# Reading an antibody interface on a copper-binding protein

The target is a copper-binding protein from Polynucleobacter, possibly a single domain of it: MKKFVFGILFLITSLSWAAPDWTKAQIVKVEPERHRIVLKHERIQSIDMDAMTMLFDTAPKLNLKGYKAGDQVRFQVKISDGALEVVALEKAP

The starting binder is an antibody Fv, with heavy and light variable domains: VH: QVQLQESGPGLVAPSQSLSITCTVSGFSLTSYNVNWVRQPPGKGLEWLGMIYYSGYIDYNSALKSRLSISKDNSKSQVFLKMNSLHTDDTARYYCARNEKRAKFYWGQGTTVTVSS VL: DIVLTQSPASLSASVGETVTITCRASGNVYNAFAWYQQKQGKSPQLLVYYTSFLADGVPSRFSGSGSGTQYSLKINSLQPDDFGSYYCQHYSDKYTFGGGTKLEIK

The heavy chain meets the target around Glu33, Arg34 and His35, and its third loop, CDR-H3, reaches Ala83 and Glu85. The light chain lies across strands carrying Arg36, Val38, Met54 and Leu55. Numbering runs sequentially along each chain. Binder residues are labelled heavy or light, and all others belong to the target.

Every structure here is computed, and every binding outcome is inferred from those models, with nothing measured. Each mutant is built on, and compared with, the best design so far.

## 1. Heavy Asp58→Trp

Heavy Asp58, in CDR-H2, forms a salt bridge with Arg34. The Trp form of the binder is predicted to grip the target less tightly. The indole lies against Arg34 and Arg36, and the pose shifts. Trading a complementary charge for bulk probably suits this basic patch poorly, and the mutation is dropped.

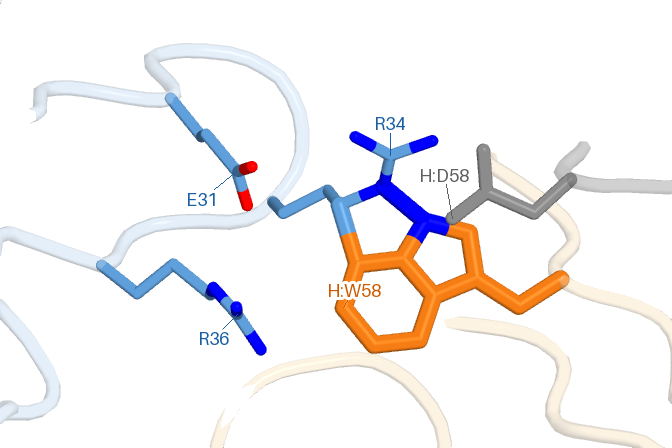
Heavy Asp58→Trp near Glu31, Arg34 and Arg36, with the old side chain gray, the new one orange and target residues blue. In every panel, a dashed line is a polar contact in that particular model; some don't hold up in repeat predictions, and the text doesn't count them.

## 2. Light Phe53→Arg

Light Phe53, in CDR-L2, has no steady contact with the target. In the model, Arg renders the binder no more or less sticky. It only grazes Met49, so the new charge seems to find no partner. The starting design stays.

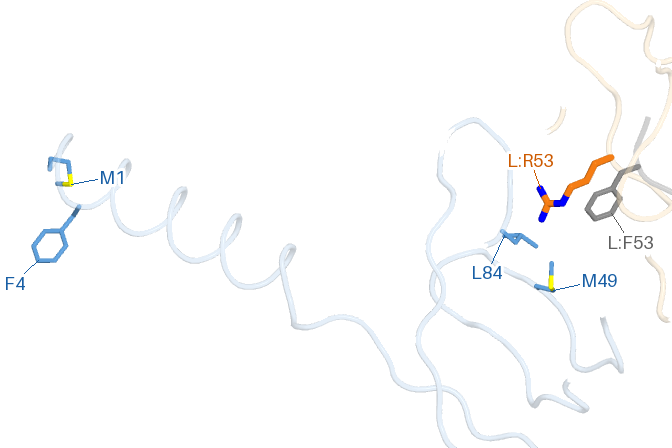
Light Phe53→Arg with Met49 and Leu84.

## 3. Heavy Asp58→Trp, light Tyr50→Met and light Leu54→Val

Heavy Asp58 pairs with Arg34, light Tyr50 rests on Met54, and light Leu54 makes no lasting contact. Carrying these mutations, the binder is predicted to be impaired relative to the best design so far. Light Met50 reaches Met54 and Leu84, light Val54 stays clear, and heavy Trp58 leans on Arg34 without a salt bridge. The Trp was unfavorable alone and may explain the loss. None is kept.

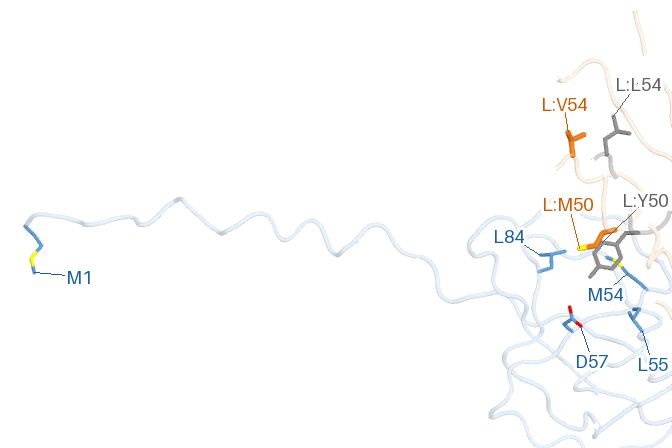
Light Tyr50→Met and Leu54→Val with Met54, Leu55, Asp57 and Leu84.

## 4. Heavy Tyr52→Asn, heavy Tyr53→Asn and light Phe53→Met

Heavy Tyr52 lies against Arg34 and hydrogen-bonds to it, heavy Tyr53 covers His35 and Pro60, and light Phe53 is unengaged. As for this trio, the binder ends up with worse predicted binding, so it is discarded. Heavy Asn52 hydrogen-bonds to the Glu33 backbone and heavy Asn53 to His35, while light Met53 finds no partner. Small polar groups probably cannot replace the surface the rings buried.

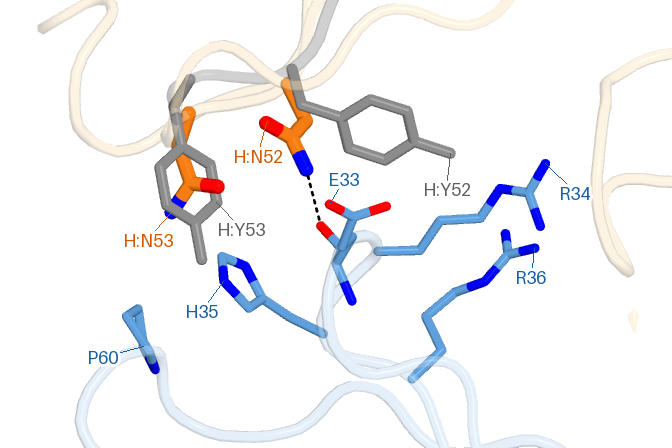
Heavy Tyr52→Asn and Tyr53→Asn with Glu33, Arg34, His35 and Pro60.

## 5. Light Ala32→Leu and light Phe53→Leu

Light Ala32, in CDR-L1, sits against Leu55, while light Phe53 has no regular partner. The double-Leu form is predicted to grip the target far less tightly and is rejected. The model cannot place the binder reliably, so the new contacts are unknown. Since light position 53 tolerated Arg, crowding at light position 32 is the likelier cause, though it is not tested alone.

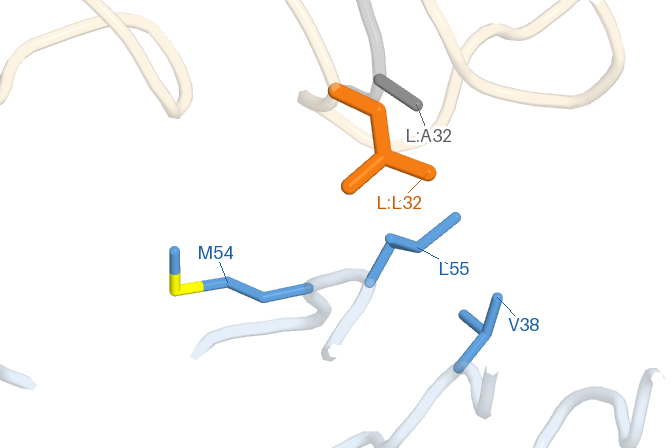
Light Ala32→Leu with Val38, Met54 and Leu55.

## 6. Heavy Tyr53→Leu and heavy Ser54→Tyr

Heavy Tyr53 contacts His35 and Pro60, and heavy Ser54 brushes Glu33. In the model, these mutations render the binder less sticky toward the target. Heavy Leu53 loses touch, while heavy Tyr54 meets His35 but not Pro60. A ring one position along appears to be an incomplete substitute, and neither mutation stays.

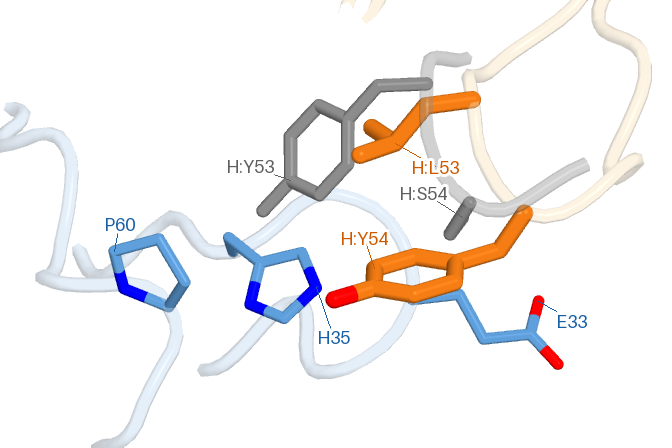
Heavy Tyr53→Leu and Ser54→Tyr with Glu33, His35 and Pro60.

## 7. Heavy Arg101→Leu

Heavy Arg101, in CDR-H3, only skims Gly82 and Ala83. Carrying Leu, the binder is essentially unchanged in predicted binding. The Leu settles against Asp57, and light Tyr50 gains contact with Leu84. A hydrocarbon side chain offers a carboxylate little, which may explain the lack of benefit. The starting design remains the reference.

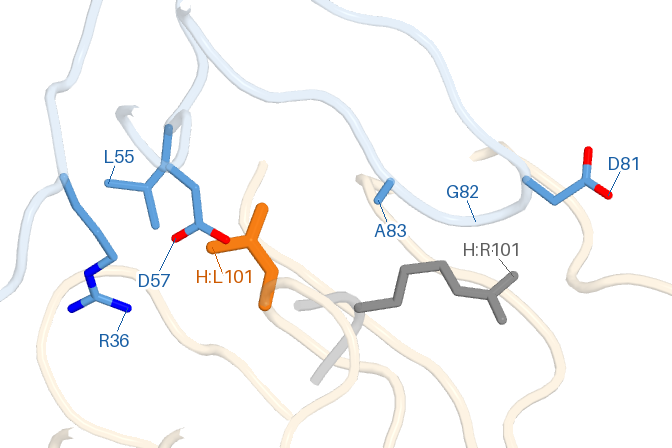
Heavy Arg101→Leu with Asp57, Gly82 and Ala83.

## 8. Heavy Lys100→Gly, light Tyr30→Ile and light Asn31→Phe

Heavy Lys100 lies along Ala83 and forms a salt bridge with Glu85. Light Tyr30 touches Val28 and Val38, and light Asn31 has no steady partner. As for these mutations, the binder ends up binding better in the prediction and becomes the best design so far.

Light Ile30 meets Val38, Met54 and Leu55, and light Phe31 covers Met52 and Met54. Heavy Gly100 gives up the salt bridge, but heavy Arg101 and Ala102 now make backbone hydrogen bonds with Gly82. Both a closer-fitting CDR-H3 and better hydrophobic coverage may help, and this mutant cannot separate them.

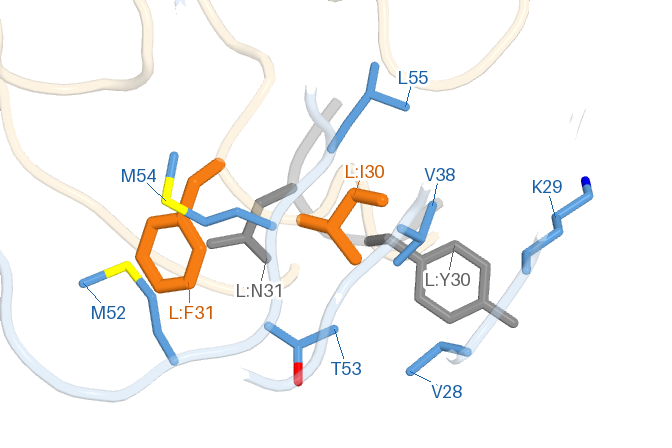
Light Tyr30→Ile and Asn31→Phe with Val38, Met52, Met54 and Leu55.

## 9. Light Asp56→His

Light Asp56, in CDR-L2, touches Asp81 and makes a backbone hydrogen bond with it, despite their like charges. The His form is predicted to grip the target about as tightly and is not adopted. The hydrogen bond survives while the side-chain contact and repulsion disappear, suggesting that the backbone matters more here.

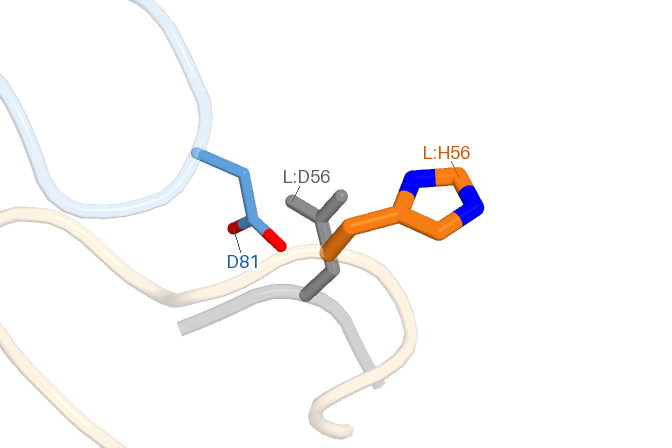
Light Asp56→His beside Asp81.

## 10. Heavy Arg101→Ser and light Phe31→Gln

Heavy Arg101 now forms a salt bridge with Asp57 and hydrogen-bonds to the backbones of Arg34 and Gly82, but sits near the like charge of Arg36. Light Phe31 covers Met52 and Met54. In the model, the pair renders the binder stickier, giving a new best design so far.

Heavy Ser101 hydrogen-bonds to Asp57 through both side chain and backbone, heavy Ala102 nestles against Gly82, and light Gln31 retains Met52. Ser plausibly satisfies Asp57, as Leu could not, without repelling Arg36. Either mutation could contribute, however.

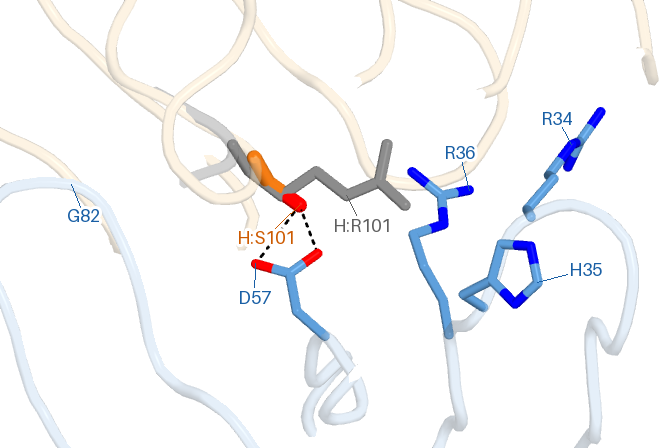
Heavy Arg101→Ser with Arg34, Arg36, Asp57 and Gly82.

## 11. Heavy Tyr56→Gly, light Tyr49→Phe and light Tyr50→Leu

Heavy Tyr56 rests on Glu33 and Arg34. Light Tyr49, a framework residue, covers Asp81, Gly82 and Ala83 and hydrogen-bonds to the Ser80 backbone. Light Tyr50 contacts Met54, Ala83, Leu84 and the Leu55 backbone. Carrying all three mutations, the binder is about unchanged in predicted binding, so they are left behind.

Light Phe49 keeps Gly82 and Ala83, and light Leu50 keeps Met54 and Leu84, so the hydroxyls appear dispensable. Heavy Gly56 hardly reaches Glu33 and the heavy Asp58 salt bridge lapses, but new contacts from heavy Asn33, Met50 and Tyr52 may compensate.

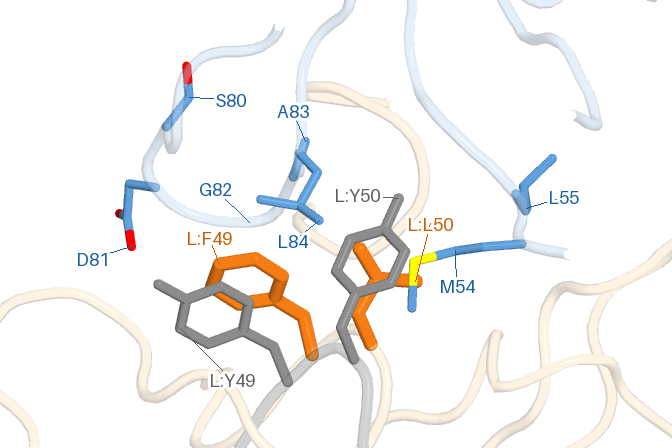
Light Tyr49→Phe and Tyr50→Leu with Met54, Ser80, Gly82, Ala83 and Leu84.

## 12. Light Tyr49→Leu

Light Tyr49 spans the turn from Ser80 to Ala83. As for Leu here, the binder ends up with worse predicted binding, and Tyr stays. The Leu scarcely reaches Gly82, and heavy Ala102 loses its hold on that residue too. With the Phe result, this suggests that the turn needs a flat ring against it.

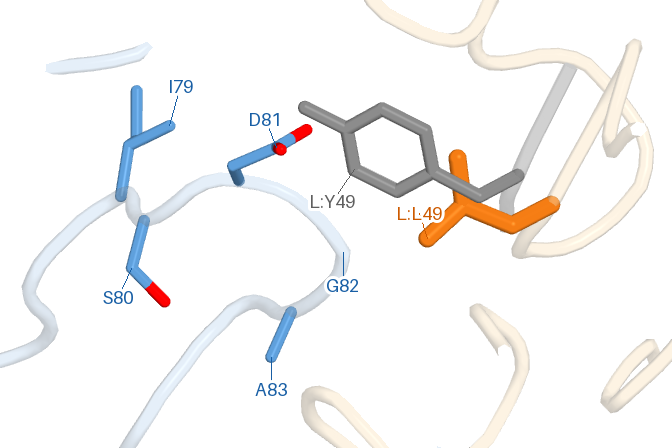
Light Tyr49→Leu with Ser80, Asp81, Gly82 and Ala83.

## 13. Heavy Lys103→Tyr

Heavy Lys103, in CDR-H3, lies against Asp81 and forms a salt bridge with it. The Tyr form is predicted to grip the target less tightly and is set aside. The ring makes no steady contact, and the hydrogen bonds from heavy Ala102 to Gly82 and light Tyr49 to Ser80 vanish. The charge pair probably anchors the whole turn.

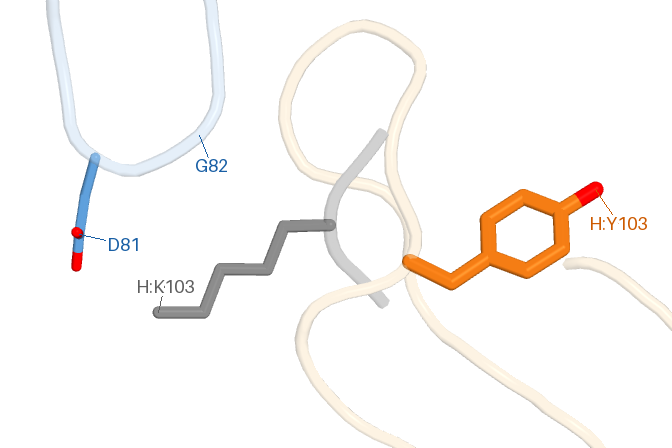
Heavy Lys103→Tyr with Asp81 and Gly82.

## 14. Heavy Glu99→Ser, heavy Gly100→Val and light Tyr49→Ser

Heavy Glu99 brushes Asp81 and Gly82, heavy Gly100 skims Asp57, Gly82 and Ala83, and light Tyr49 covers the turn. In the model, these mutations render the binder less sticky, and none is retained.

The pose shifts, with heavy Val100 against Leu55, Phe56 and Asp57 and heavy Ser99 only lightly engaged. Light Ser49 loses the target, and the hydrogen bonds of heavy Ser101 and Ala102 break. The missing ring and the added bulk in CDR-H3 are both plausible causes.

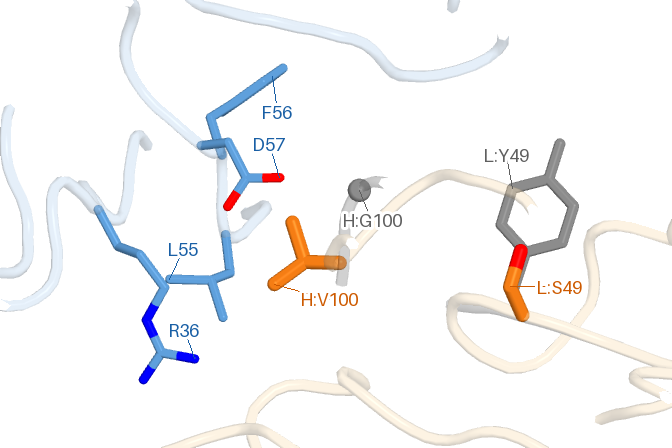
Heavy Gly100→Val and light Tyr49→Ser with Leu55, Phe56 and Asp57, the old binder laid onto the new pose.

## 15. Heavy Tyr52→Gln, heavy Tyr56→Leu and light Asp56→Lys

Heavy Tyr52 touches Arg34, heavy Tyr56 touches Glu33 and Arg34, and light Asp56 adjoins Asp81. Carrying these mutations, the binder is predicted to bind much like the best design so far, which stays. Heavy Gln52 still meets Arg34, heavy Leu56 meets Glu33, and light Lys56 keeps the backbone bond to Asp81 without forming a salt bridge. Arg34 loses its pairings with heavy Asp58 and light Asp93, perhaps offset by new contacts from heavy Met50 and Tyr53.

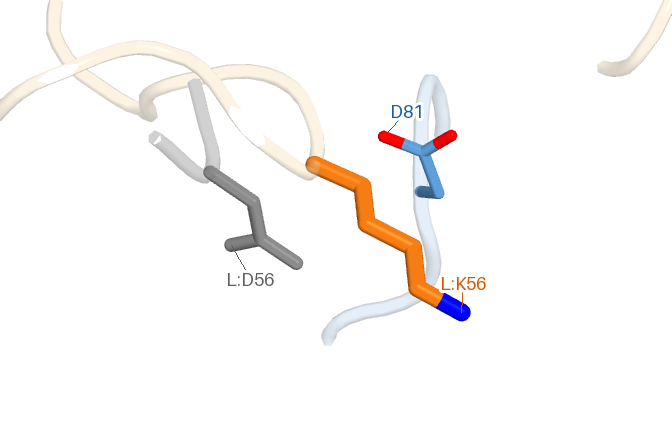
Light Asp56→Lys beside Asp81.

## 16. Heavy Tyr53→His, light Asp93→Ser and light Tyr95→Phe

Heavy Tyr53 lies against His35 and hydrogen-bonds to it. In CDR-L3, light Asp93 sits near Glu31, pairs with Arg34 and makes a backbone hydrogen bond with Arg36, while light Tyr95 is unengaged. As for this set, the binder ends up with far worse predicted binding, and it is rejected.

Heavy His53 preserves the His35 contacts, light Ser93 keeps the Arg36 bond, and light Phe95 stays clear. The Arg34 salt bridge goes, but the previous mutant tolerated that, so the contacts do not explain so large a drop.

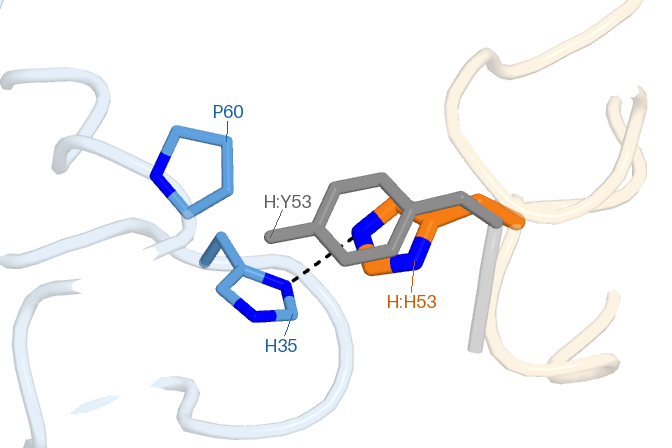
Heavy Tyr53→His with His35 and Pro60.

## 17. Light Ile30→Phe

Light Ile30 contacts Val38 and Leu55. The Phe form is predicted to grip the target more tightly and becomes the best design so far. Its ring spreads over Val38, Thr53 and Met54, and its backbone hydrogen-bonds to that of Leu55. Light Tyr50 also gains contacts with Leu55 and Asp57. A broad nonpolar ring probably fills this patch better than branched Ile.

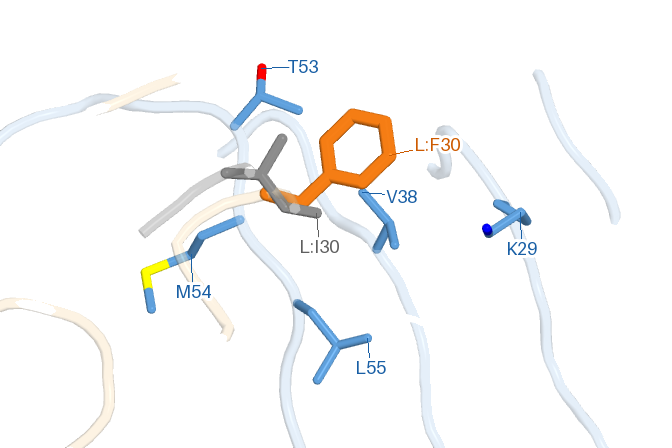
Light Ile30→Phe with Val38, Thr53, Met54 and Leu55.

## 18. Heavy Gly100→Lys

Heavy Gly100 sits lightly beside Asp57, Gly82 and Ala83. In the model, restoring Lys renders the binder far less sticky, so Gly stays. The Lys regains Ala83 and the Glu85 salt bridge, but heavy Ala102 loses its contact and backbone bond with Gly82. This isolated reversal suggests that a close backbone fit, which Gly permits, outweighs that charge pair.

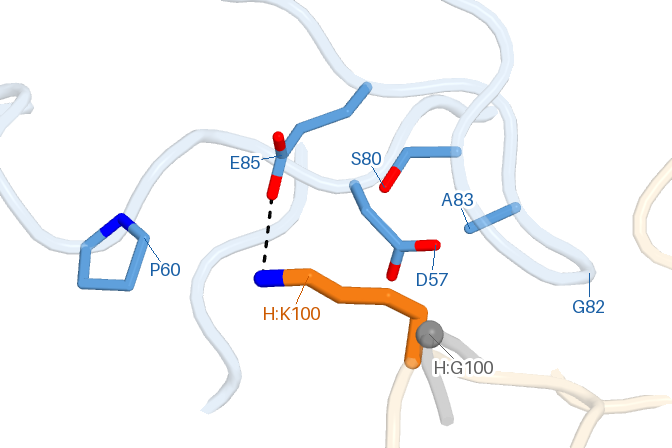
Heavy Gly100→Lys with Asp57, Gly82, Ala83 and Glu85.

## The resulting design

The best design overall is mutant 17: VH: QVQLQESGPGLVAPSQSLSITCTVSGFSLTSYNVNWVRQPPGKGLEWLGMIYYSGYIDYNSALKSRLSISKDNSKSQVFLKMNSLHTDDTARYYCARNEGSAKFYWGQGTTVTVSS VL: DIVLTQSPASLSASVGETVTITCRASGNVFQAFAWYQQKQGKSPQLLVYYTSFLADGVPSRFSGSGSGTQYSLKINSLQPDDFGSYYCQHYSDKYTFGGGTKLEIK

It differs from the start by heavy Lys100→Gly and Arg101→Ser, and light Tyr30→Phe and Asn31→Gln. It is predicted to bind far better than the starting design, with a confidently modelled interface.

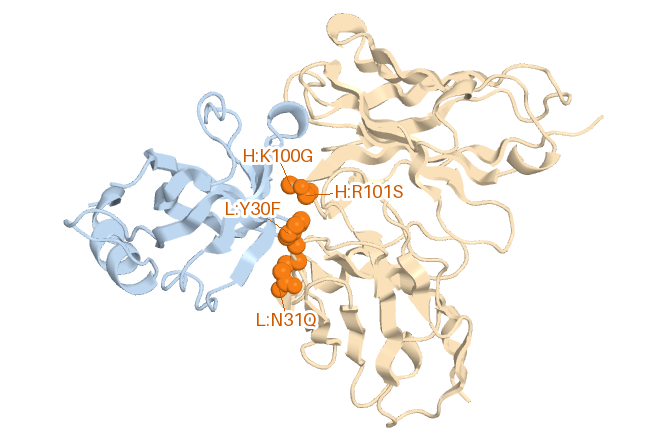
The whole final complex, with the target pale blue, the binder pale orange and side chains that differ from the start as orange spheres.

## What this target wants

At the turn from Ser80 to Ala83, the predictions favor a close fit. Gly at heavy 100 appears to let heavy Ala102 bond to Gly82, heavy Lys103 pairs with Asp81, and an aromatic ring at light 49 covers the turn. Nearby, a small hydrogen-bonding residue at heavy 101 seems to suit Asp57.

Over Val38 and the strand from Met52 to Leu55, they favor Phe at light 30 and, less certainly, a small residue at light 32. Around Arg34 and His35, they favor Asp over Trp at heavy 58 and keeping Tyr at heavy 53, although the latter was only changed in combination. Light 56 and heavy 56 look more forgiving.

The models argue against adding a side chain at heavy 100, removing the ring at light 49, or replacing the charges at heavy 58 and 103 with aromatic bulk. An extra salt bridge is unlikely to pay if it pulls the binder's backbone away from Gly82.